Designing a minibinder against a DUF7344 domain protein

The target was a DUF7344 domain-containing protein from Natronorubrum, and the sequence used may represent just one domain of it. The site was mostly helical and rich in lysine and arginine, with small polar residues among them.

Target sequence: MTNNESGGLDGENGNESGGREKLSIDDATYILSSKRRRLAIDALSRDAPLTLRELADQAAALEYDTSVSELTGKERKRVKVSHTQTHLGELEDAGIMGVGDRGPIERGPAFENAVDILQELRNRCEVTEP

Starting minibinder, 92 residues: MIRFKSGDLVAEIVDVNGNKRFIIKLLAAGVSEDELDDLAFDIVEEAKENGLSEEDIQRLSKALLKFQRKYRKALRKGRPPKKLIITVEPAQ

Folding the sequences together gives this model.
């Protein structure tokens, strides 16, 4: 029920204005610590909304530096399973993506903040990915 | 005992008097969560190729997922374990 959090305060005004929710430092550092979560964010920044298959395929293509058509079956399945089992739920819980029962995956209210933080990390850290 | 290994990730299924225990071990430091996901995936695929029953594959997959979630929680706290071993008992 109910949600569940007794805190019912998730709608604080400053945190939700303009659809630009900000990630906490703890959420940002945790979410962005996974290459697969970073590459899923990249995929959805290039084209949204995406189906689960499209998101997983595009993220896998980025991970393996290849085209979707050239992904092996194993590469495609590994990445899809990884996203389905945990990463999409974590991205949704952080407000970065909207993952509906039957609908496509959409950008969530914290998506733009996540992209901005990720870009800043890539500007300041050693670049090891696209 | 049935044992599957991918890299430094080891899964053992130990049957003691009809009670199967699933023991998951990671015996190396510095494994990323995405590497761990791939190691777990490979173990499940090997188990399928070696003819484990669908029930045991599901139990193994759940044990691996529980291990992966605990590992991610430790990473989130900034304290990745040097070694992690989880034993999962069958539901009774």
């Amino acid at each position: 029920m109910t949600n569940n959090e007794s805190g019912g305060l998730d709608g604080e005004n400053g945190n939700e204005s303009g659809g630009r929710e900000k990630l906490s430092i703890d959420d940002a550092t945790y979410i962005l610590s996974s290459k697969r979560r970073r590459l899923a964010i990249d995929a959805l920044s290039r084209d949204a909304p995406l189906t689960l298959r499209e998101l997983a395929d595009q993220a896998a293509a980025l991970e393996y530096d290849t085209s979707v058509s050239e992904l092996t079956g194993k590469e495609r399945k590994r990445v899809k399973v990884s996203h389905t089992q945990t990463h999409l739920g974590e991205l949704e819980d952080a407000g970065i993506m909207g993952v509906g029962d039957r609908g496509p995956i959409e950008r969530g209210p914290a998506f733009e903040n996540a992209v901005d933080i990720l870009q800043e990390l890539r500007n300041r850290c050693e670049v090891t990915e696209p | 005992m049935i044992r599957f290994k991918s890299g430094d990730l080891v899964a053992e299924i130990v049957d003691v008097n009809g009670n199967k225990r699933f023991i998951i071990k990671l015996l190396a430091a510095g494994v990323s969560e995405d590497e761990l996901d791939d190691l777990a995936f490979d173990i499940v695929e090997e188990a399928k190729e070696n003819g484990l029953s669908e029930e045991d594959i599901q139990r193994l997959s759940k044990a691996l997922l529980k291990f992966q979630r605990k590992y991610r929680k430790a990473l989130r706290k900034g304290r990745p374990p040097k070694k992690l071993i989880i034993t999962v008992e069958p539901a009774q």

All structures and outcomes described here were predicted by computation, and none was measured in an assay.

The starting binder met the site with two helices. On the first, binder E33, D38, D42 and E45 formed salt bridges with target R37, R36, K74/R78 and K77, respectively. Binder D34 and D37 supplied hydrogen bonds, and F41 lay against target K77, R78 and V81. On the second helix, binder R72 and R76 both paired with target E90. Each change below was made in the binder, and each mutant was compared with the working design, the best one so far.

R79→K came out level with the starting design in the prediction. This loop position had no lasting contact with the target as either residue, and the exchange preserved its positive charge.

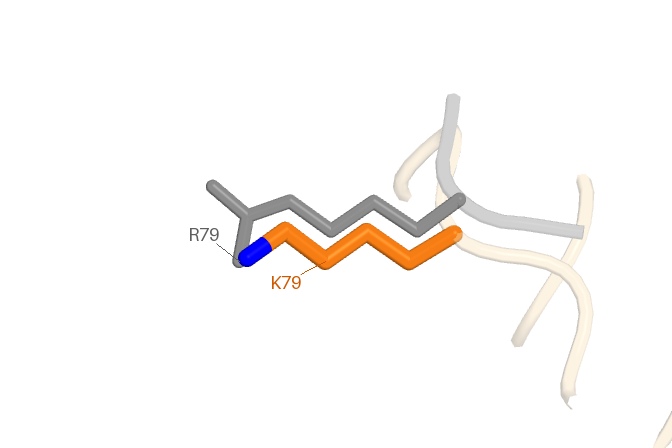
R79→K, with no target residue near enough to draw; in the close-ups the old side chain is gray, the new one orange and target residues blue. In every panel, a dashed line is a polar contact in that particular model; the discussion ignores those that don't recur across predictions.

D38→W was computed to be strongly unfavorable. The aspartate on the first helix had paired with target R36 and rested against R78, although it also lay near the like-charged E63. With tryptophan, the binder could not be placed on the target with confidence. Replacing a small anion between two arginines with a bulky neutral ring probably cost both charge pairing and fit.

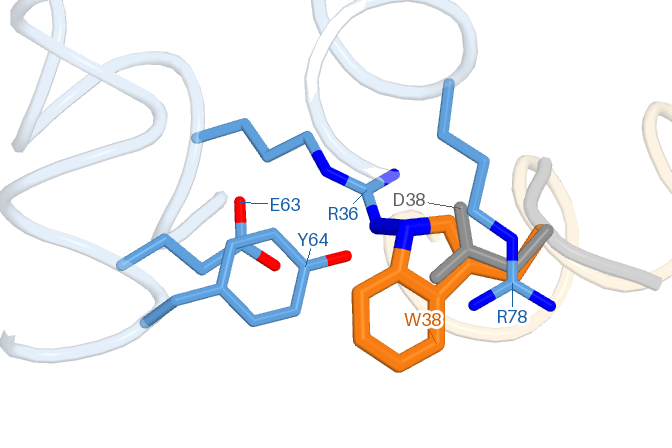
D38→W with target R36, E63, Y64 and R78.

F41→V came out behind in the prediction. The phenylalanine had spanned target K77, R78 and V81, whereas valine reached only V81, and binder D37 also lost its packing against target S82. Lysine and arginine have long hydrocarbon stems that a ring can cover, and valine was apparently too short to do so.

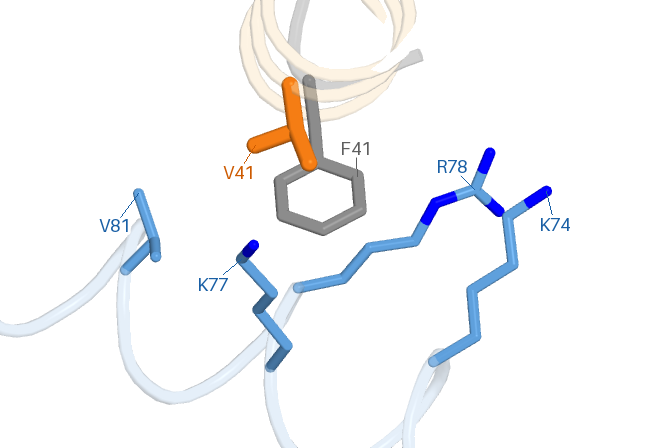
F41→V with target K74, K77, R78 and V81.

Q68→L made no appreciable difference to the prediction. The glutamine on the second helix had only grazed target Q85, and leucine found no steady partner, so little was lost or gained.

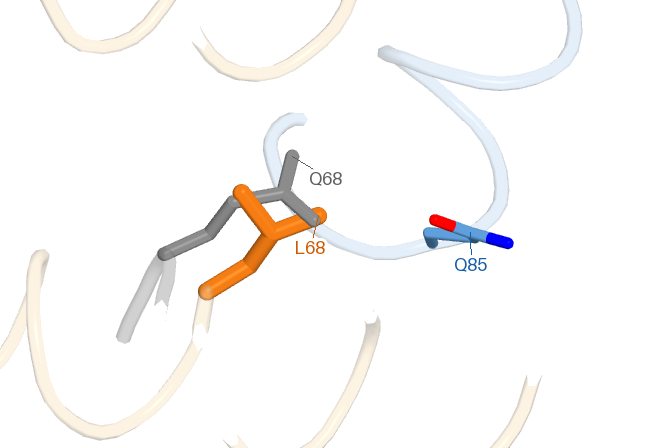
Q68→L with target Q85.

E45→Q was computed to be neutral. It removed the first-helix salt bridge to target K77, but binder K48 also ceased to sit near that like-charged lysine, and binder R72 gained packing against target Y30 and E90. Either these effects offset one another or the bridge had contributed little.

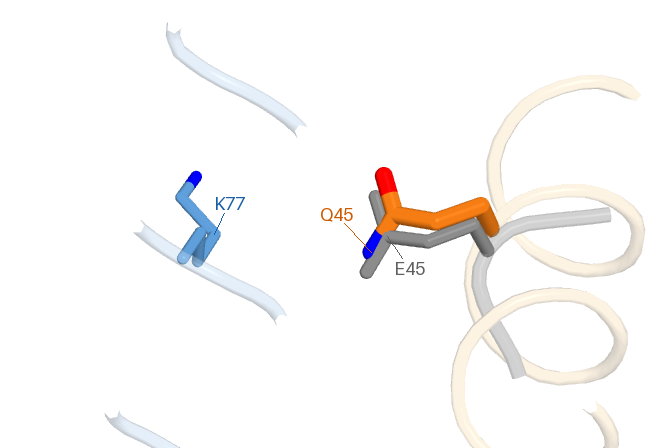
E45→Q with target K77.

D42→R was computed to be unfavorable. The aspartate, one helical turn from binder D38, had formed salt bridges with target K74 and R78. Arginine lost these and put a positive charge beside R78, so the likely cause was attraction turning into repulsion.

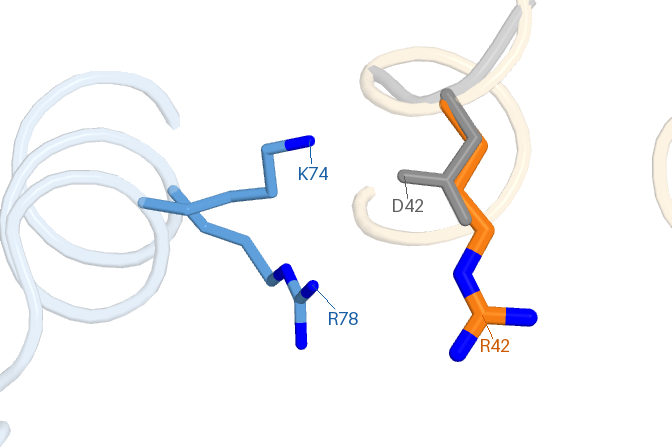
D42→R with target K74 and R78.

N17→K left the prediction essentially unchanged. Neither side chain engaged the target from this loop, and the added charge was tolerated.

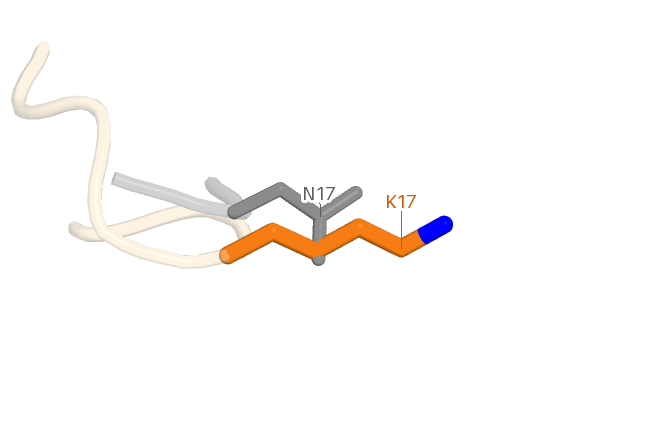
N17→K, with no target residue in range.

Q68→I + R72→Q came out ahead in the prediction and became the working design. Both positions lay on the second helix. Isoleucine only brushed target Q85 and T86. The glutamine at 72 gave up arginine's salt bridge to target E90, but kept the packing against T86 and added a hydrogen bond to it. Binder E33 also began to pack against and hydrogen-bond with target Y30. A shorter, neutral amide may have suited the threonine better, but neither change was tested alone, so the credit belonged to the pair.

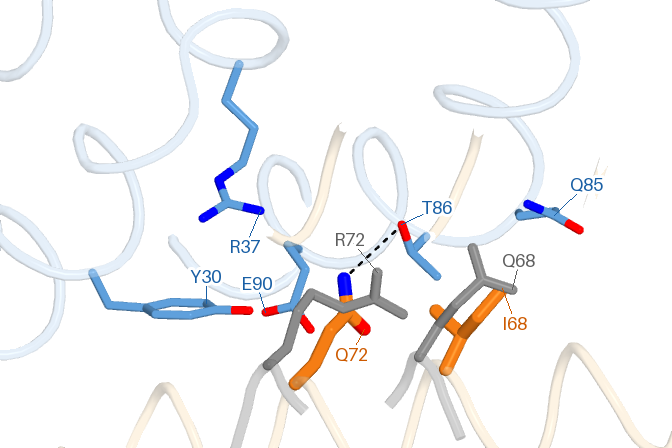
Q68→I + R72→Q with target Y30, R37, Q85, T86 and E90.

D37→S finished about even with the new working design in the prediction. The first-helix aspartate had hydrogen-bonded to and packed against target S82, while serine made only glancing contact with S82 and R36. The aspartate's charge and its hold on S82 thus seemed dispensable.

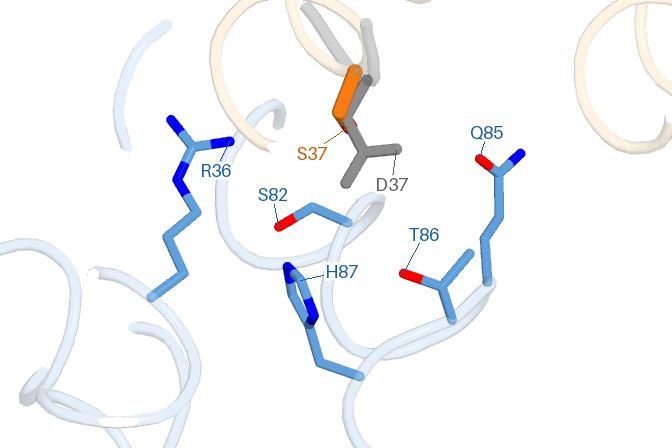
D37→S with target R36, S82, Q85, T86 and H87.

F67→M was computed to be favorable and was carried forward. Neither residue at this second-helix position made steady contact with the target. Nearby, binder D37 gained a hydrogen bond and packing with target T86, and binder I68 settled against the same threonine, while binder Q72 lost a hydrogen bond to it. The flexible methionine may have let the helices sit slightly differently, but any such effect was indirect.

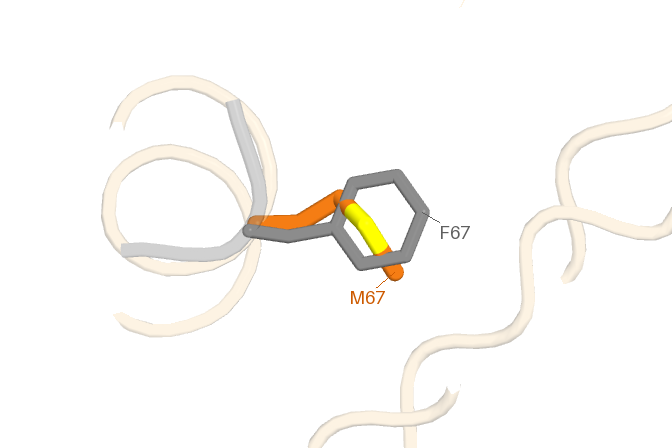
F67→M, with no target residue close enough to show.

D37→H came out ahead in the prediction and joined the working design. By this stage the aspartate was hydrogen-bonding to target S82, Q85 and T86. Histidine kept the bonds to Q85 and T86 and the packing against S82 and T86. Binder D42 regained a salt bridge to target K74, and binder Q72 exchanged a hydrogen bond to the T86 backbone for another with that residue. Meanwhile, binder E45 lost its bridge to target K77, and binder I68 its packing on T86.

Since serine had merely matched aspartate in an earlier background, removing the charge was unlikely to be the whole explanation. A ring that offers a broad face as well as hydrogen bonds plausibly fitted this uncharged polar patch better.

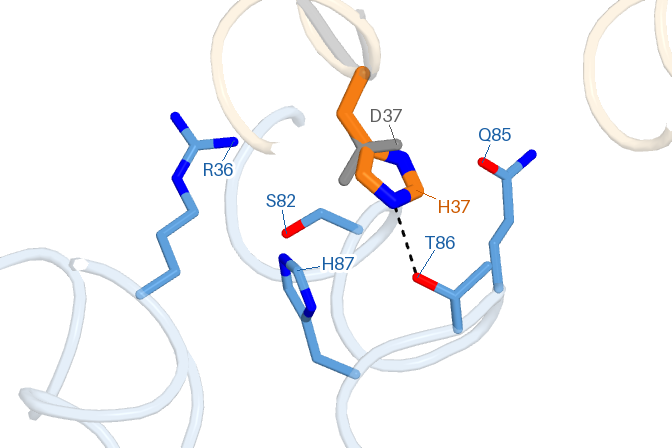
D37→H with target R36, S82, Q85, T86 and H87.

D42→Q + L75→W fell far behind in the prediction. On the second helix, tryptophan packed against target T29, Y30 and S33, where leucine had only skimmed Y30. On the first, glutamine lost the salt bridges to target K74 and R78. Binder D38 also lost its bridge to R78, and binder E33 and F41 their packing against target Y30 and V81, respectively. Losing the acid at 42 was a plausible cause, in keeping with D42→R, but the bulky tryptophan could also have displaced the binder.

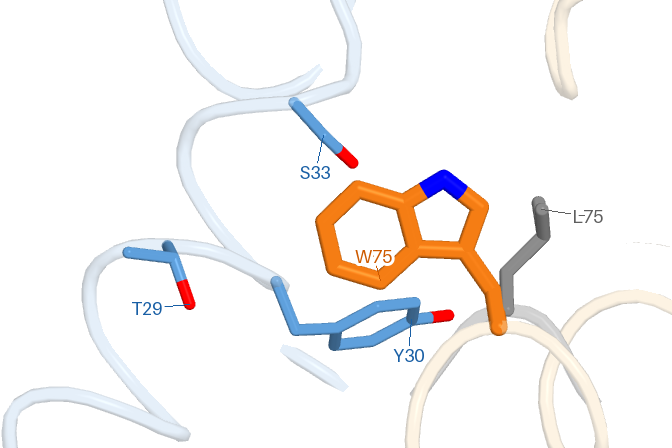
L75→W with target T29, Y30 and S33.

L39→K had no clear effect on the prediction. Although it adjoined binder D38 on the first helix, position 39 made no sustained target contact with either side chain.

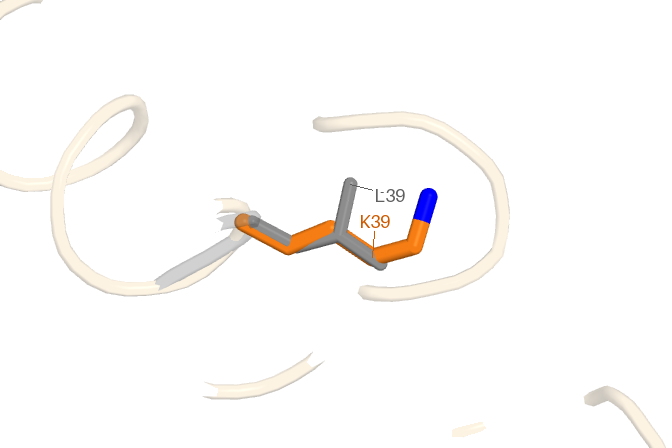
L39→K, with no target residue nearby to draw.

M1→G + L39→K was likewise computed to be neutral. Neither position engaged the target before or after, and since L39→K alone had made no difference, trimming the N-terminal side chain appeared harmless too.

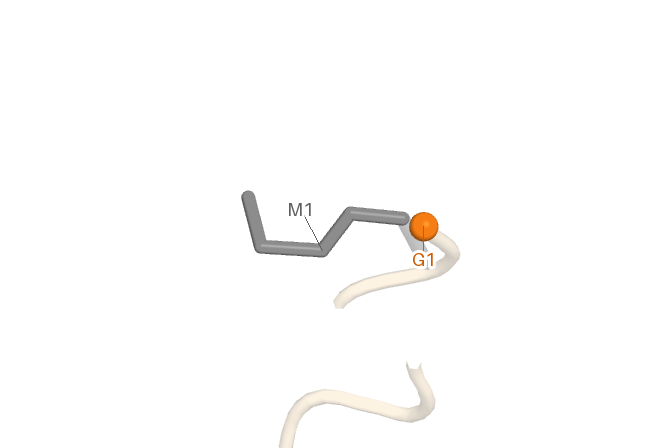
M1→G, with no target residue within range.

N17→P + L52→V was computed to be highly unfavorable. Both were loop positions without steady target contacts, old or new. Binder E33 lost its packing against target Y30 and binder Q72 took it up, which hardly explained so large a drop. Proline restricts the backbone and valine is shorter than leucine, so either might have disturbed the binder's fold. The earlier tolerance of lysine at 17 did not guarantee tolerance of proline.

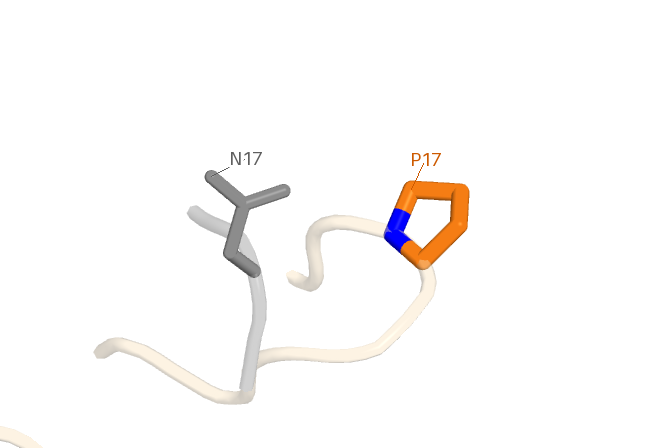
N17→P, with the old binder laid onto the new pose and no target residue near enough to draw.

R69→K kept pace with the working design in the prediction. The second-helix arginine had rested against target T86, and lysine did the same. Both side chains are long and positively charged, so the contact apparently did not depend on arginine's particular tip.

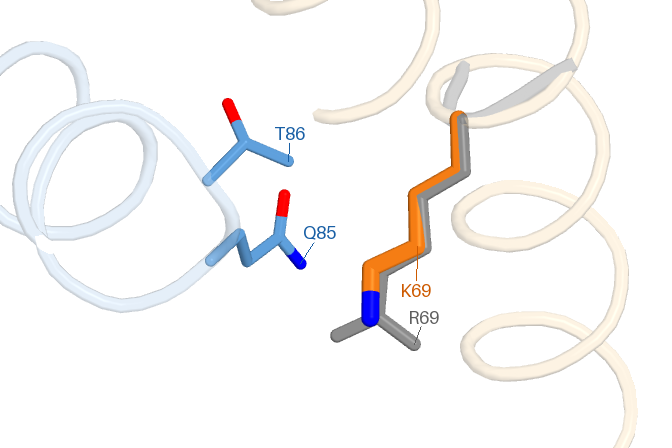
R69→K with target Q85 and T86.

G18→M + Q58→K came out well behind in the prediction. Neither the loop position 18 nor the second-helix position 58 held a target contact in either design, and new packing of binder Q72 against target Y30 did not account for the result. Glycine can adopt backbone angles that other residues resist, so the loop may have been strained, although the lysine could not be excluded.

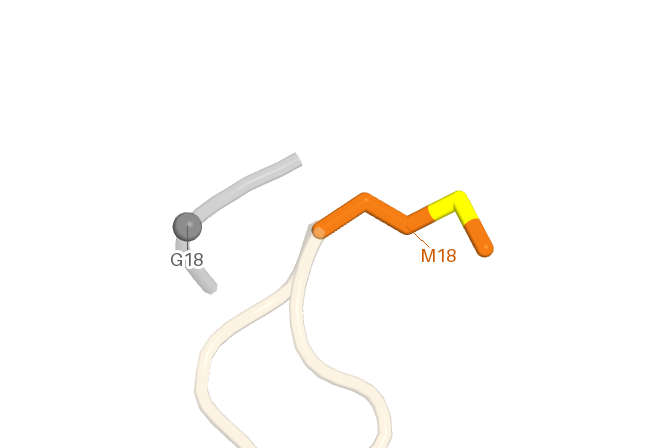
G18→M, with the old binder laid onto the new pose and no target residue close enough to show.

R76→F was computed to be unfavorable by a wide margin. The second-helix arginine had both packed against target Y30 and formed a salt bridge with E90. Phenylalanine packed against T29 and Y30 but could not pair with the glutamate. Binder Q72 also lost its hydrogen bond and packing with target T86, and binder E33 its packing with Y30. The arginine's combination of reach and charge had probably held this end of the helix in place.

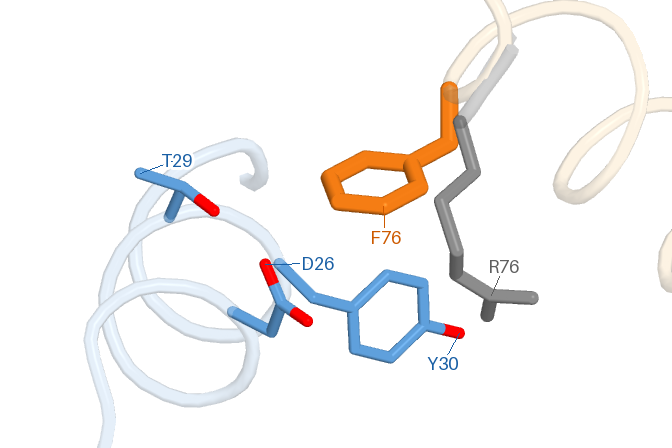
R76→F with target D26, T29 and Y30, the old binder laid onto the new pose.

H37→A + Q72→R trailed far behind in the prediction. Alanine barely reached target S82 and lost histidine's contacts with Q85 and T86. Arginine at 72 recovered the salt bridge to target E90 and packed against Y30, but abandoned T86. Binder E33 lost its packing with Y30, and binder D34 a hydrogen bond to the backbone of target K35. The two changes could not be weighed separately, but together they suggested that the recovered bridge was poor compensation for releasing T86.

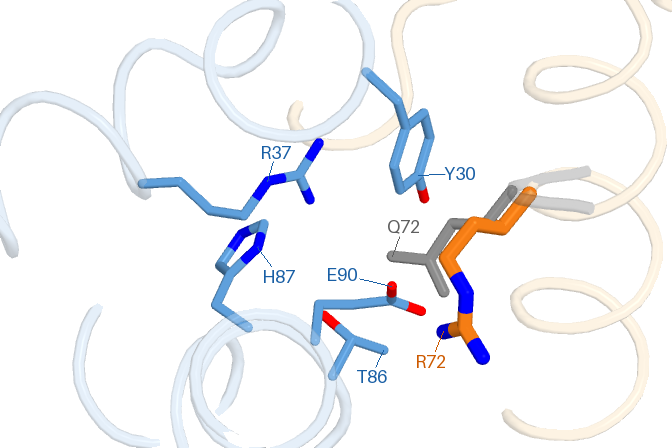
Q72→R with target Y30, R37, T86, H87 and E90.

The best design overall carried D37→H + F67→M + Q68→I + R72→Q. It came out far ahead of the start in the prediction, and its interface was modelled with confidence.

Final sequence: MIRFKSGDLVAEIVDVNGNKRFIIKLLAAGVSEDELHDLAFDIVEEAKENGLSEEDIQRLSKALLKMIRKYQKALRKGRPPKKLIITVEPAQ

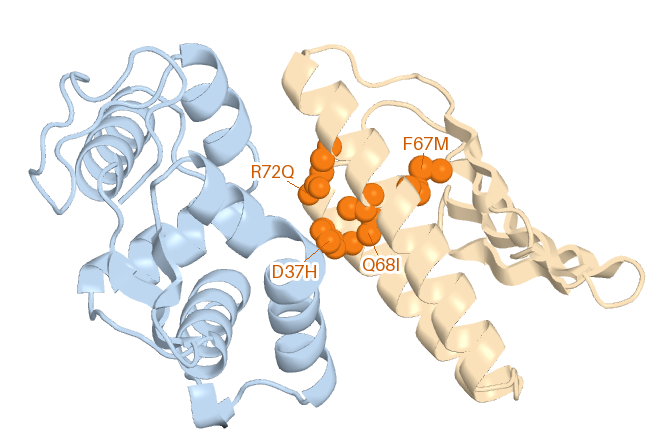
The final complex, with the target pale blue, the binder pale orange and the side chains that differ from the start as orange spheres.

Taken together, the predictions favored acids at binder positions 38 and 42, facing target R36, K74 and R78, with a large hydrophobic ring at 41 lying across the basic side chains and V81. Binder E33, paired with target R37, and D34, hydrogen-bonded to target S34, H87 and the nearby backbone, completed this face, though neither was varied. The acid at 45 was expendable.

Around target S82, Q85 and T86, the predictions favored side chains that both pack and hydrogen-bond: histidine at binder position 37 and glutamine at 72, the latter introduced together with isoleucine at 68. Position 69 accepted either arginine or lysine, and methionine at 67 appeared to help indirectly. Arginine at 76 was preferred for spanning target Y30 and E90.

The predictions argued against a bulky ring at binder position 38, a short side chain at 41, a positive charge at 42, and trading the charge at 76 for aromatic packing. They also called for caution in placing proline in a loop or replacing a loop glycine, since mutants containing such changes fared badly even though the altered residues made no steady contact with the target.